# Nanobody design against a bacterial PIN family toxin

The target is a putative toxin-antitoxin system toxin component of the PIN family, from bacteria.

Target sequence: MRVLLDTNVLVAAFIARGNSNEVFDHCLTSHRLITSIWILDELEEKLLKKFHFSKADVKAVVSLVSNNAEMSEPSGLDGKVCRDADDDNILAAALAGKADCIVTGDKDLLVLKDYRGIKILSPTDFWEFEGRER

Starting nanobody (VHH), numbered sequentially along the chain: QVQLVESGGGVVQAGGSLRLSCAASGSISRILRMAWYRQAPGNVRRLVAAIFPVTGYKNYEDSVRGRFTISRDNAENTVSLQMNSLKPEDTAIYYCNVYAFDSGEEAALVSWGQGTQVTVSS

Backbone model:
């Protein structure tokens, strides 16, 4: 599958919160990870400002993700979809990257369930959706 | 390039203990995460424990919490897994996994060890 992880799932993968670190590893080995410059910039900002990673540590994390993901180049959506414009950026990246699913903990995205053929899944639902075909 | 060497596997009776070790070597300027995975026969590889040097956080699979302890040796780029109160269901190949920044490539790498067998007999 082509899988886009939202910014907060990527953050959680590097601070050991919940299932996100195992989801990230699984995407690297068994799927095609999709990301965008906007997601990577947001990841950098959050790790640096909210979690106080050093600049060198942040650069290493962003390098890990970018070296192991296919880059999406979104041009934006044809109008506002979500309450938060940041969520619309996630949708735009997934569309441009032809993602099969978005993995997110954001309830504003999750309420959509499916956006133009892209499944919107929590980290827990991702395992149920994907892992049945082992 | 980063190379991982696991050691410490073996055969032990239920209730026993083992200590796994994984040494990382090569052109490493920093480590983002060190982890142990395991793969039981007929199953997929699953996370057992992880340690994140930047935050100091540790994460454990629920079935091993309180029995297993992941730790890092600051001086040696070594991660260890102390496994106590071992059960037959802990039988698996255990793999070391590292996220590291390679100073020569100026790039982050995901590296896996070749695995070490742990067998817990009843």
């Amino acid at each position: 599958m082509r899988v886009l992880l939202d910014t907060n799932v990527l953050v959680a993968a590097f601070i050991a919160r919940g299932n996100s670190n195992e989801v990230f590893d699984h995407c690297l080995t068994s799927h095609r990870l999709i990301t965008s410059i906007w997601i990577l910039d947001e990841l950098e900002e959050k790790l640096l400002k909210k979690f106080h990673f050093s600049k060198a540590d942040v650069k290493a994390v962003v390098s890990l993700v970018s070296n192991n993901a296919e880059m999406s180049e979104p041009s934006g959506l044809d109008g506002k979809v979500c309450r938060d414009a940041d969520d619309d950026n996630i949708l735009a990246a997934a569309l441009a990257g032809k993602a099969d699913c978005i993995v997110t903990g954001d309830k504003d995205l999750l309420v959509l369930k499916d956006y133009r053929g892209i499944k919107i899944l929590s980290p827990t639902d991702f395992w149920e959706f994907e892992g049945r075909e082992r | 390039q980063v190379q991982l060497v696991e050691s410490g596997g073996g055969v032990v009776q239920a209730g026993g203990s083992l200590r796994l070790s994984c040494a990382a070597s090569g052109s490493i300027s920093r480590i983002l995460r060190m982890a142990w995975y395991r793969q039981a026969p007929g199953n997929v590889r699953r996370l057992v424990a992880a340690i994140f040097p930047v935050t100091g956080y540790k994460n454990y699979e629920d079935s091993v919490r309180g029995r297993f302890t992941i730790s890092r040796d600051n001086a040696e780029n070594t991660v260890s897994l102390q496994m106590n109160s071992l059960k037959p269901e802990d039988t698996a190949i255990y793999y070391c996994n590292v996220y590291a920044f390679d100073s020569g490539e100026e790039a982050a790498l995901v590296s896996w060890g070749q695995g070490t067998q742990v067998t817990v007999s009843s």

Every structure and binding outcome described here is a computational prediction, not a measurement.

## 1. T55A

With T55A in CDR2, predicted binding is much weaker than for the starting nanobody. The binder's T55 rests against target F53, whereas the alanine variant yields no reliable model of the complex. Alanine lacks threonine's hydroxyl and branching methyl group, so it may be too small to cover the aromatic ring or to support the loop's shape. The starting design remains the parent sequence.

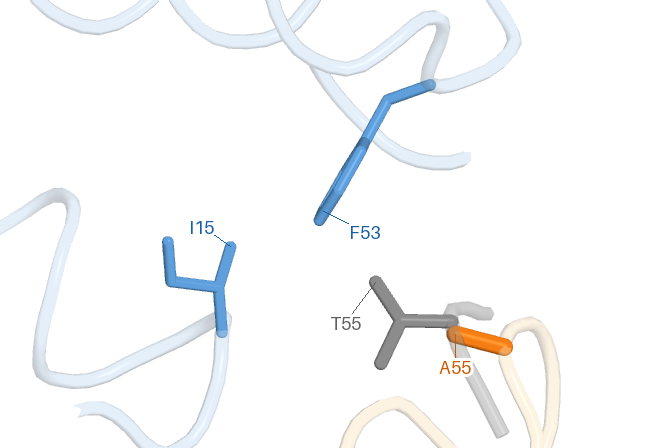
T55A near target I15 and F53, with the variant laid onto the parent's pose, the old side chain in gray, the new one in orange and target residues in blue. These views use one predicted model apiece and draw its polar contacts as dashes; the text goes by what most predictions agree on, which may be fewer bonds.

## 2. A107E

The CDR3 mutation A107E ranks far worse than the parent sequence. The original alanine only grazes target S63 and N67, and with glutamate the binder cannot be placed with confidence. Losing such a light contact is unlikely to explain this. The added negative charge may be to blame, since it directly follows the binder's own E105 and E106. The mutation is dropped.

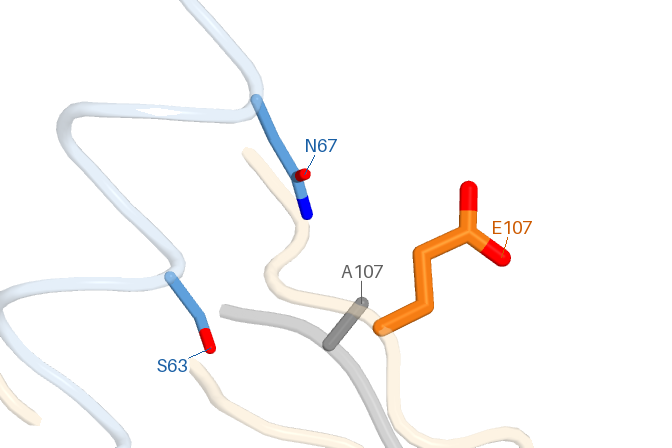
A107E beside target S63 and N67.

## 3. V54P

V54P in CDR2 is predicted to be beneficial. Proline sits against target F53 and D57 just as valine does, and elsewhere framework V44 loses its contact with target R134. The contacts alone do not explain the gain. One possibility is that proline, following the binder's P53, stiffens the loop in a suitable shape while still offering a nonpolar surface to the target's ring. This variant becomes the parent sequence.

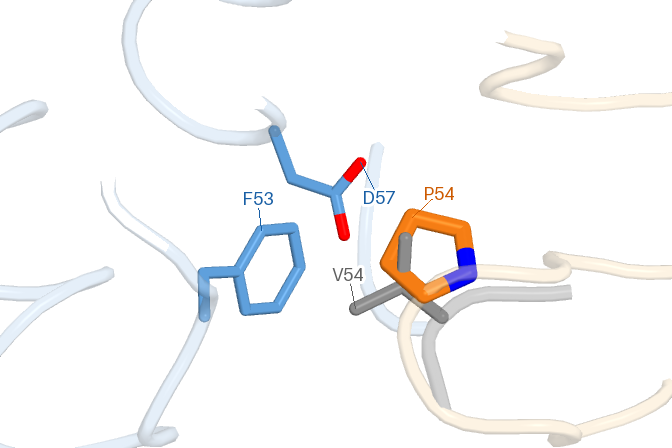
V54P beside target F53 and D57.

## 4. R30Q and P54G

Combining R30Q in CDR1 with P54G in CDR2 gives a far lower predicted affinity. In the parent sequence, binder R30 lies along target A56 and D57 and forms a salt bridge with D57, while binder P54 touches target F53 and D57. The variant has no dependable binding pose.

Glutamine removes the positive charge, and glycine removes both a side chain and a backbone restraint. Either could weaken the hold around target D57, and their effects cannot be separated. Neither is kept.

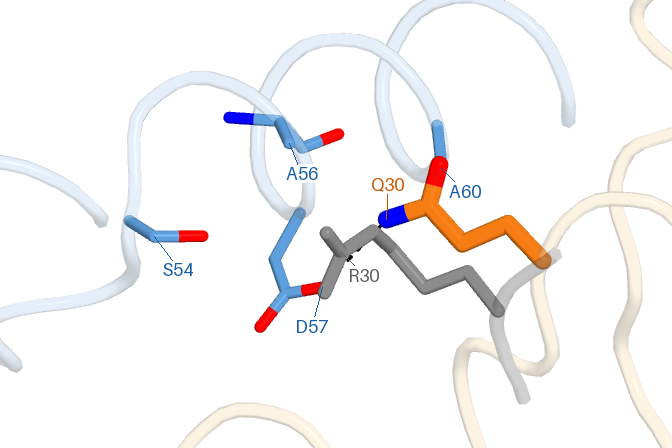
R30Q with target S54, A56, D57 and A60.

## 5. P54K and N97K

The variant carrying P54K in CDR2 and N97K at the base of CDR3 ranks much worse. Before the change, binder P54 contacts target F53 and D57, and binder N97 just reaches target D25. Afterwards the complex cannot be modelled convincingly.

Each lysine replaces a residue near a target aspartate, but opposite charges nearby do not guarantee a fit. The loss of proline's rigidity or crowding at position 97 could be responsible. The parent sequence stays as it is.

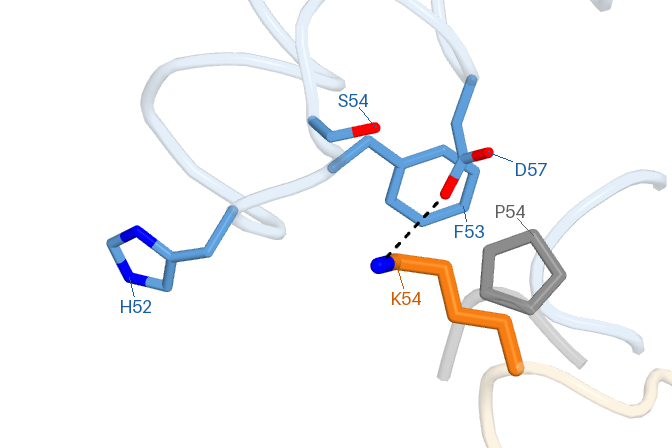
P54K with target H52, F53, S54 and D57.

## 6. A107K

Predicted affinity is higher with A107K in CDR3. Where alanine brushes target S63 and N67, lysine settles against N67, and the backbone of neighboring binder A108 gains a hydrogen bond to that same asparagine.

The position evidently has room for a long side chain, which suggests that glutamate's problem in variant 2 is charge more than size. No salt bridge appears, so lysine may help through its reach and by offsetting the acidic loop. A107K joins V54P in the parent sequence.

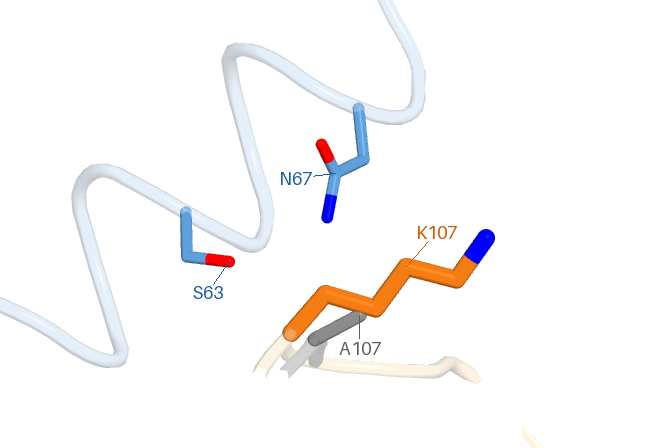
A107K beside target S63 and N67.

## 7. F52W

F52W in CDR2 is predicted to be strongly deleterious. The binder's phenylalanine fits against target F14, A16 and N21, and tryptophan keeps F14 and N21 but loses A16. Binder L47 also loses its packing and backbone hydrogen bond with target E22, and binder Y99 loses a hydrogen bond to target N21, although F101 gains contact with target S63.

The larger ring probably fits this site poorly and displaces the neighboring framework. F52 is retained.

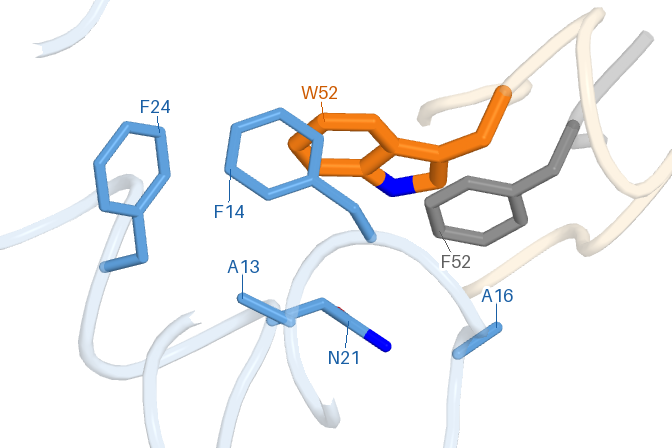
F52W among target A13, F14, A16, N21 and F24.

## 8. Y57G and L109V

Together, Y57G in CDR2 and L109V in CDR3 rank better than the parent sequence. Binder Y57 leans on target A16, which glycine hardly reaches. At position 109, leucine and valine both make only marginal contact with target L64.

The larger changes are nearby. Binder N59 now contacts target A16 and hydrogen bonds to the backbone of G18. Binder F52 trades target N21 for I15, and binder R33 gives up its packing and hydrogen bond with N21. Removing the tyrosine may let CDR2 settle differently against the target loop, but neither mutation is tested alone. Both are carried forward.

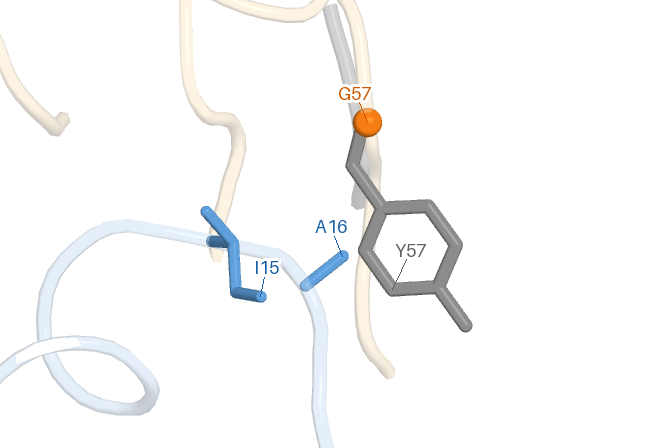
Y57G near target I15 and A16.

## 9. F52L and A108G

The pairing of F52L in CDR2 with A108G in CDR3 is predicted to be neutral. Leucine keeps phenylalanine's contacts with target F14 and A16 but not I15. Glycine gives up alanine's packing against target S63 and L64, keeps the backbone hydrogen bond to S63 and adds one to N67.

Elsewhere, binder F101 gains contact with target S63, and binder N59 loses its hydrogen bonds to target G18 and N21. The mutations could each be harmless, or their effects could cancel. The parent sequence is unchanged.

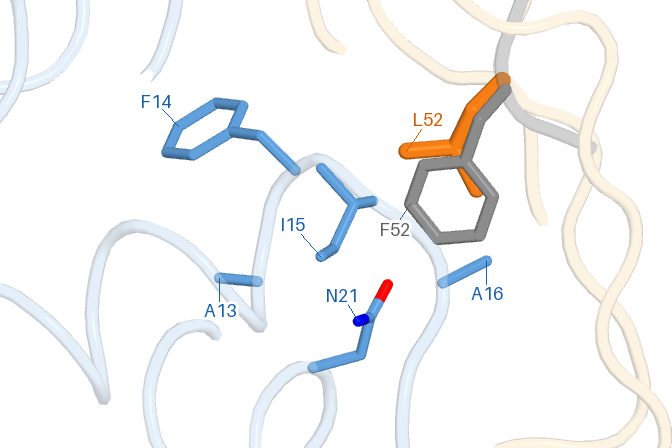
F52L among target A13, F14, I15, A16 and N21.

## 10. L32A

L32A in CDR1 lowers predicted affinity sharply. Leucine lies against D57, A60 and V61 on a target helix, while alanine makes only faint contact with V61. Binder R30 also loses its packing against target D57, binder F52 shifts from target I15 to N21, and binder F101 picks up target K59.

The likely cause is that a methyl group cannot cover the largely nonpolar patch that leucine fills. L32 stays.

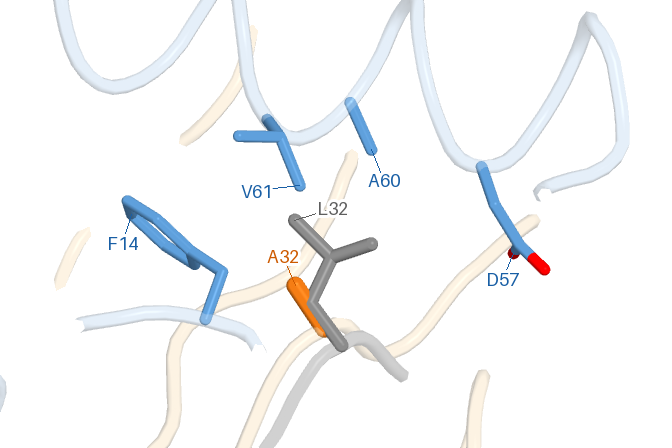
L32A with target F14, D57, A60 and V61.

## 11. F52W and A108S

When F52W in CDR2 is combined with A108S in CDR3, predicted binding is far weaker. Tryptophan contacts target F14, A16 and N21 but misses I15, which phenylalanine reaches. Serine preserves alanine's contacts with target S63 and L64 and adds a hydrogen bond to the backbone of A60.

Binder L32, Y99 and F101 gain contacts with target L64, L28 and K59, respectively. However, binder R30 and L32 no longer rest on target D57, and L47 again loses its backbone hydrogen bond to target E22. The resemblance to variant 7 makes tryptophan the main suspect and leaves serine's own effect unknown. Both mutations are discarded.

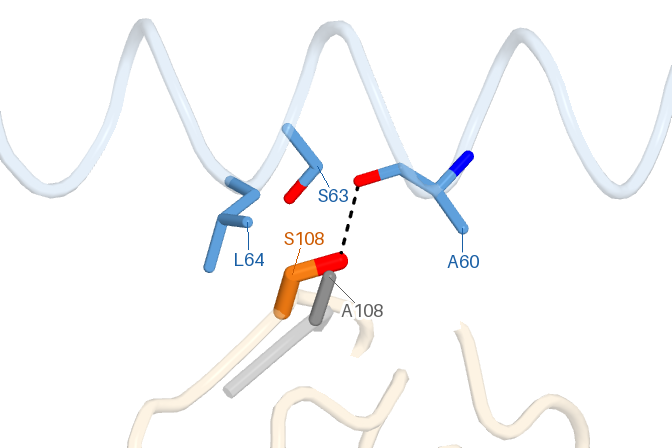
A108S with target A60, S63 and L64.

## 12. A108G

On its own, A108G in CDR3 gives stronger predicted binding. The backbone hydrogen bond to target S63 persists, while alanine's packing against S63 and L64 disappears. No new contact accounts for the gain, but glycine may let the backbone sit more comfortably against the helix.

Because the same mutation brings no net gain alongside F52L in variant 9, leucine at position 52 probably carries a cost. A108G enters the parent sequence.

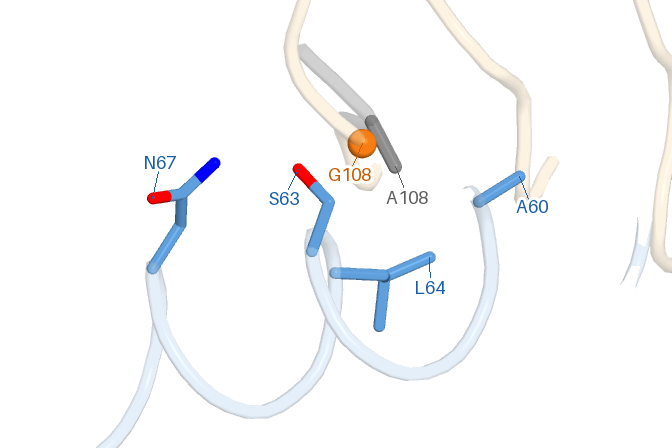
A108G with target A60, S63, L64 and N67.

## 13. R33Q

The CDR1 mutation R33Q ranks far below the parent sequence. Arginine forms a salt bridge with target D25, whereas glutamine only skims target A13, N21 and D25. Binder R30, Y37 and F52 lose their packing against target D57, E22 and I15, respectively. New contacts from binder T55 to target I15, F101 to S63 and W112 to T29 do not make up for this.

Glutamine is shorter and uncharged, so the result points to the salt bridge as an anchor for the interface. R33 is kept.

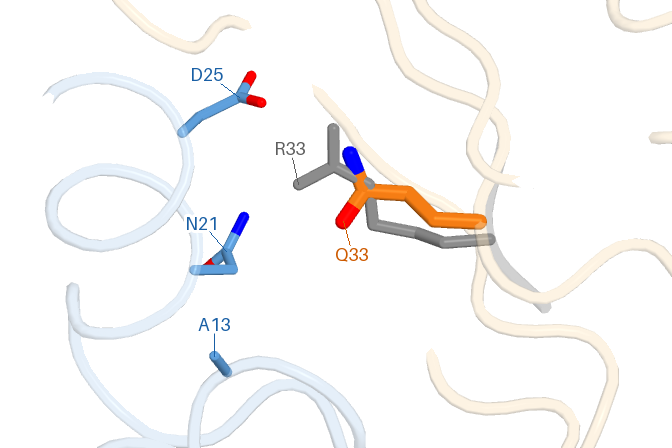
R33Q with target A13, N21 and D25.

## 14. R30S and R33S

Replacing both CDR1 arginines, through R30S and R33S, is predicted to be highly deleterious. In the parent sequence they form salt bridges with target D57 and D25, respectively, and R30 also lies against target A56. With the small, neutral serines, no trustworthy pose emerges.

Variant 13 suggests that losing R33 could be enough for a large drop, so the share due to R30 remains uncertain. Both arginines stay.

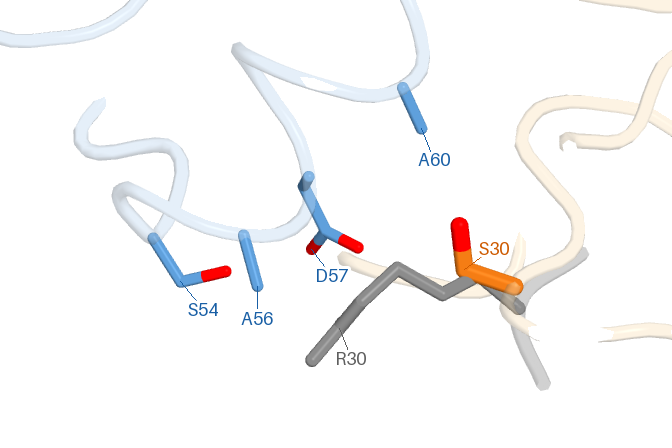
R30S near target S54, A56, D57 and A60, with the variant laid onto the parent's pose.

## 15. G108Q

For G108Q in CDR3, predicted affinity is much lower. Glutamine presses against target A60, S63 and L64, but glycine's backbone hydrogen bond to S63 is gone and the binder's pose shifts. Binder L32, Y37 and F52 lose their packing against target D57, E22 and I15, respectively.

The long side chain probably wedges the loop away from the helix, gaining local contact at the expense of the wider fit. Glycine is retained.

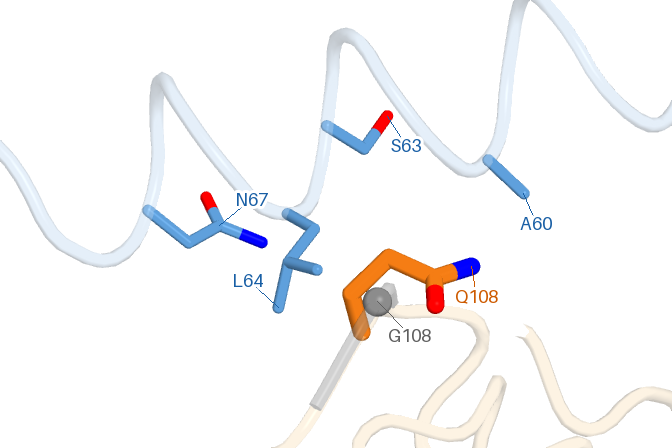
G108Q with target A60, S63, L64 and N67.

## Final design and target preferences

The best design is variant 12, which carries V54P, Y57G, A107K, A108G and L109V. It ranks far better than the starting nanobody, and its interface is predicted with confidence.

Final sequence: QVQLVESGGGVVQAGGSLRLSCAASGSISRILRMAWYRQAPGNVRRLVAAIFPPTGGKNYEDSVRGRFTISRDNAENTVSLQMNSLKPEDTAIYYCNVYAFDSGEEKGVVSWGQGTQVTVSS

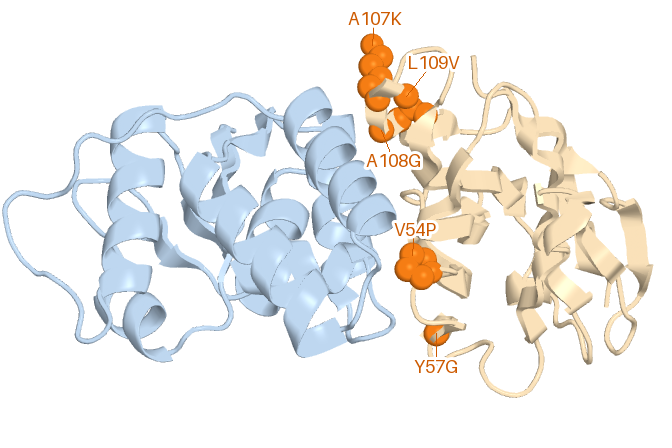
The final complex, with the target in pale blue, the binder in pale orange and the side chains that differ from the start as orange spheres.

The predictions favor positive charge opposite the target's acidic residues. Binder R33 pairs with target D25 and has the clearest support. Binder R30 pairs with target D57 but is only changed alongside other positions. Binder R46, Y37 and L47 in the framework and Y99 in CDR3 also engage the target's E22 and D25 patch, though none is tested.

The nonpolar sites favor closely matched side chains: leucine at binder position 32 against target A60 and V61, and phenylalanine at 52 against target F14, I15 and A16. Proline at 54 and threonine at 55 suit target F53. Glycine at 57 and valine at 109 are supported only as a pair. Along the target helix bearing S63 and N67, the models prefer lysine at binder position 107 and glycine at 108, whose backbone bonds to S63.

The predictions argue against removing the charge at binder position 33, shrinking 32 or 55 to alanine, enlarging 52 to tryptophan, and placing glutamate at 107 or a long side chain such as glutamine at 108.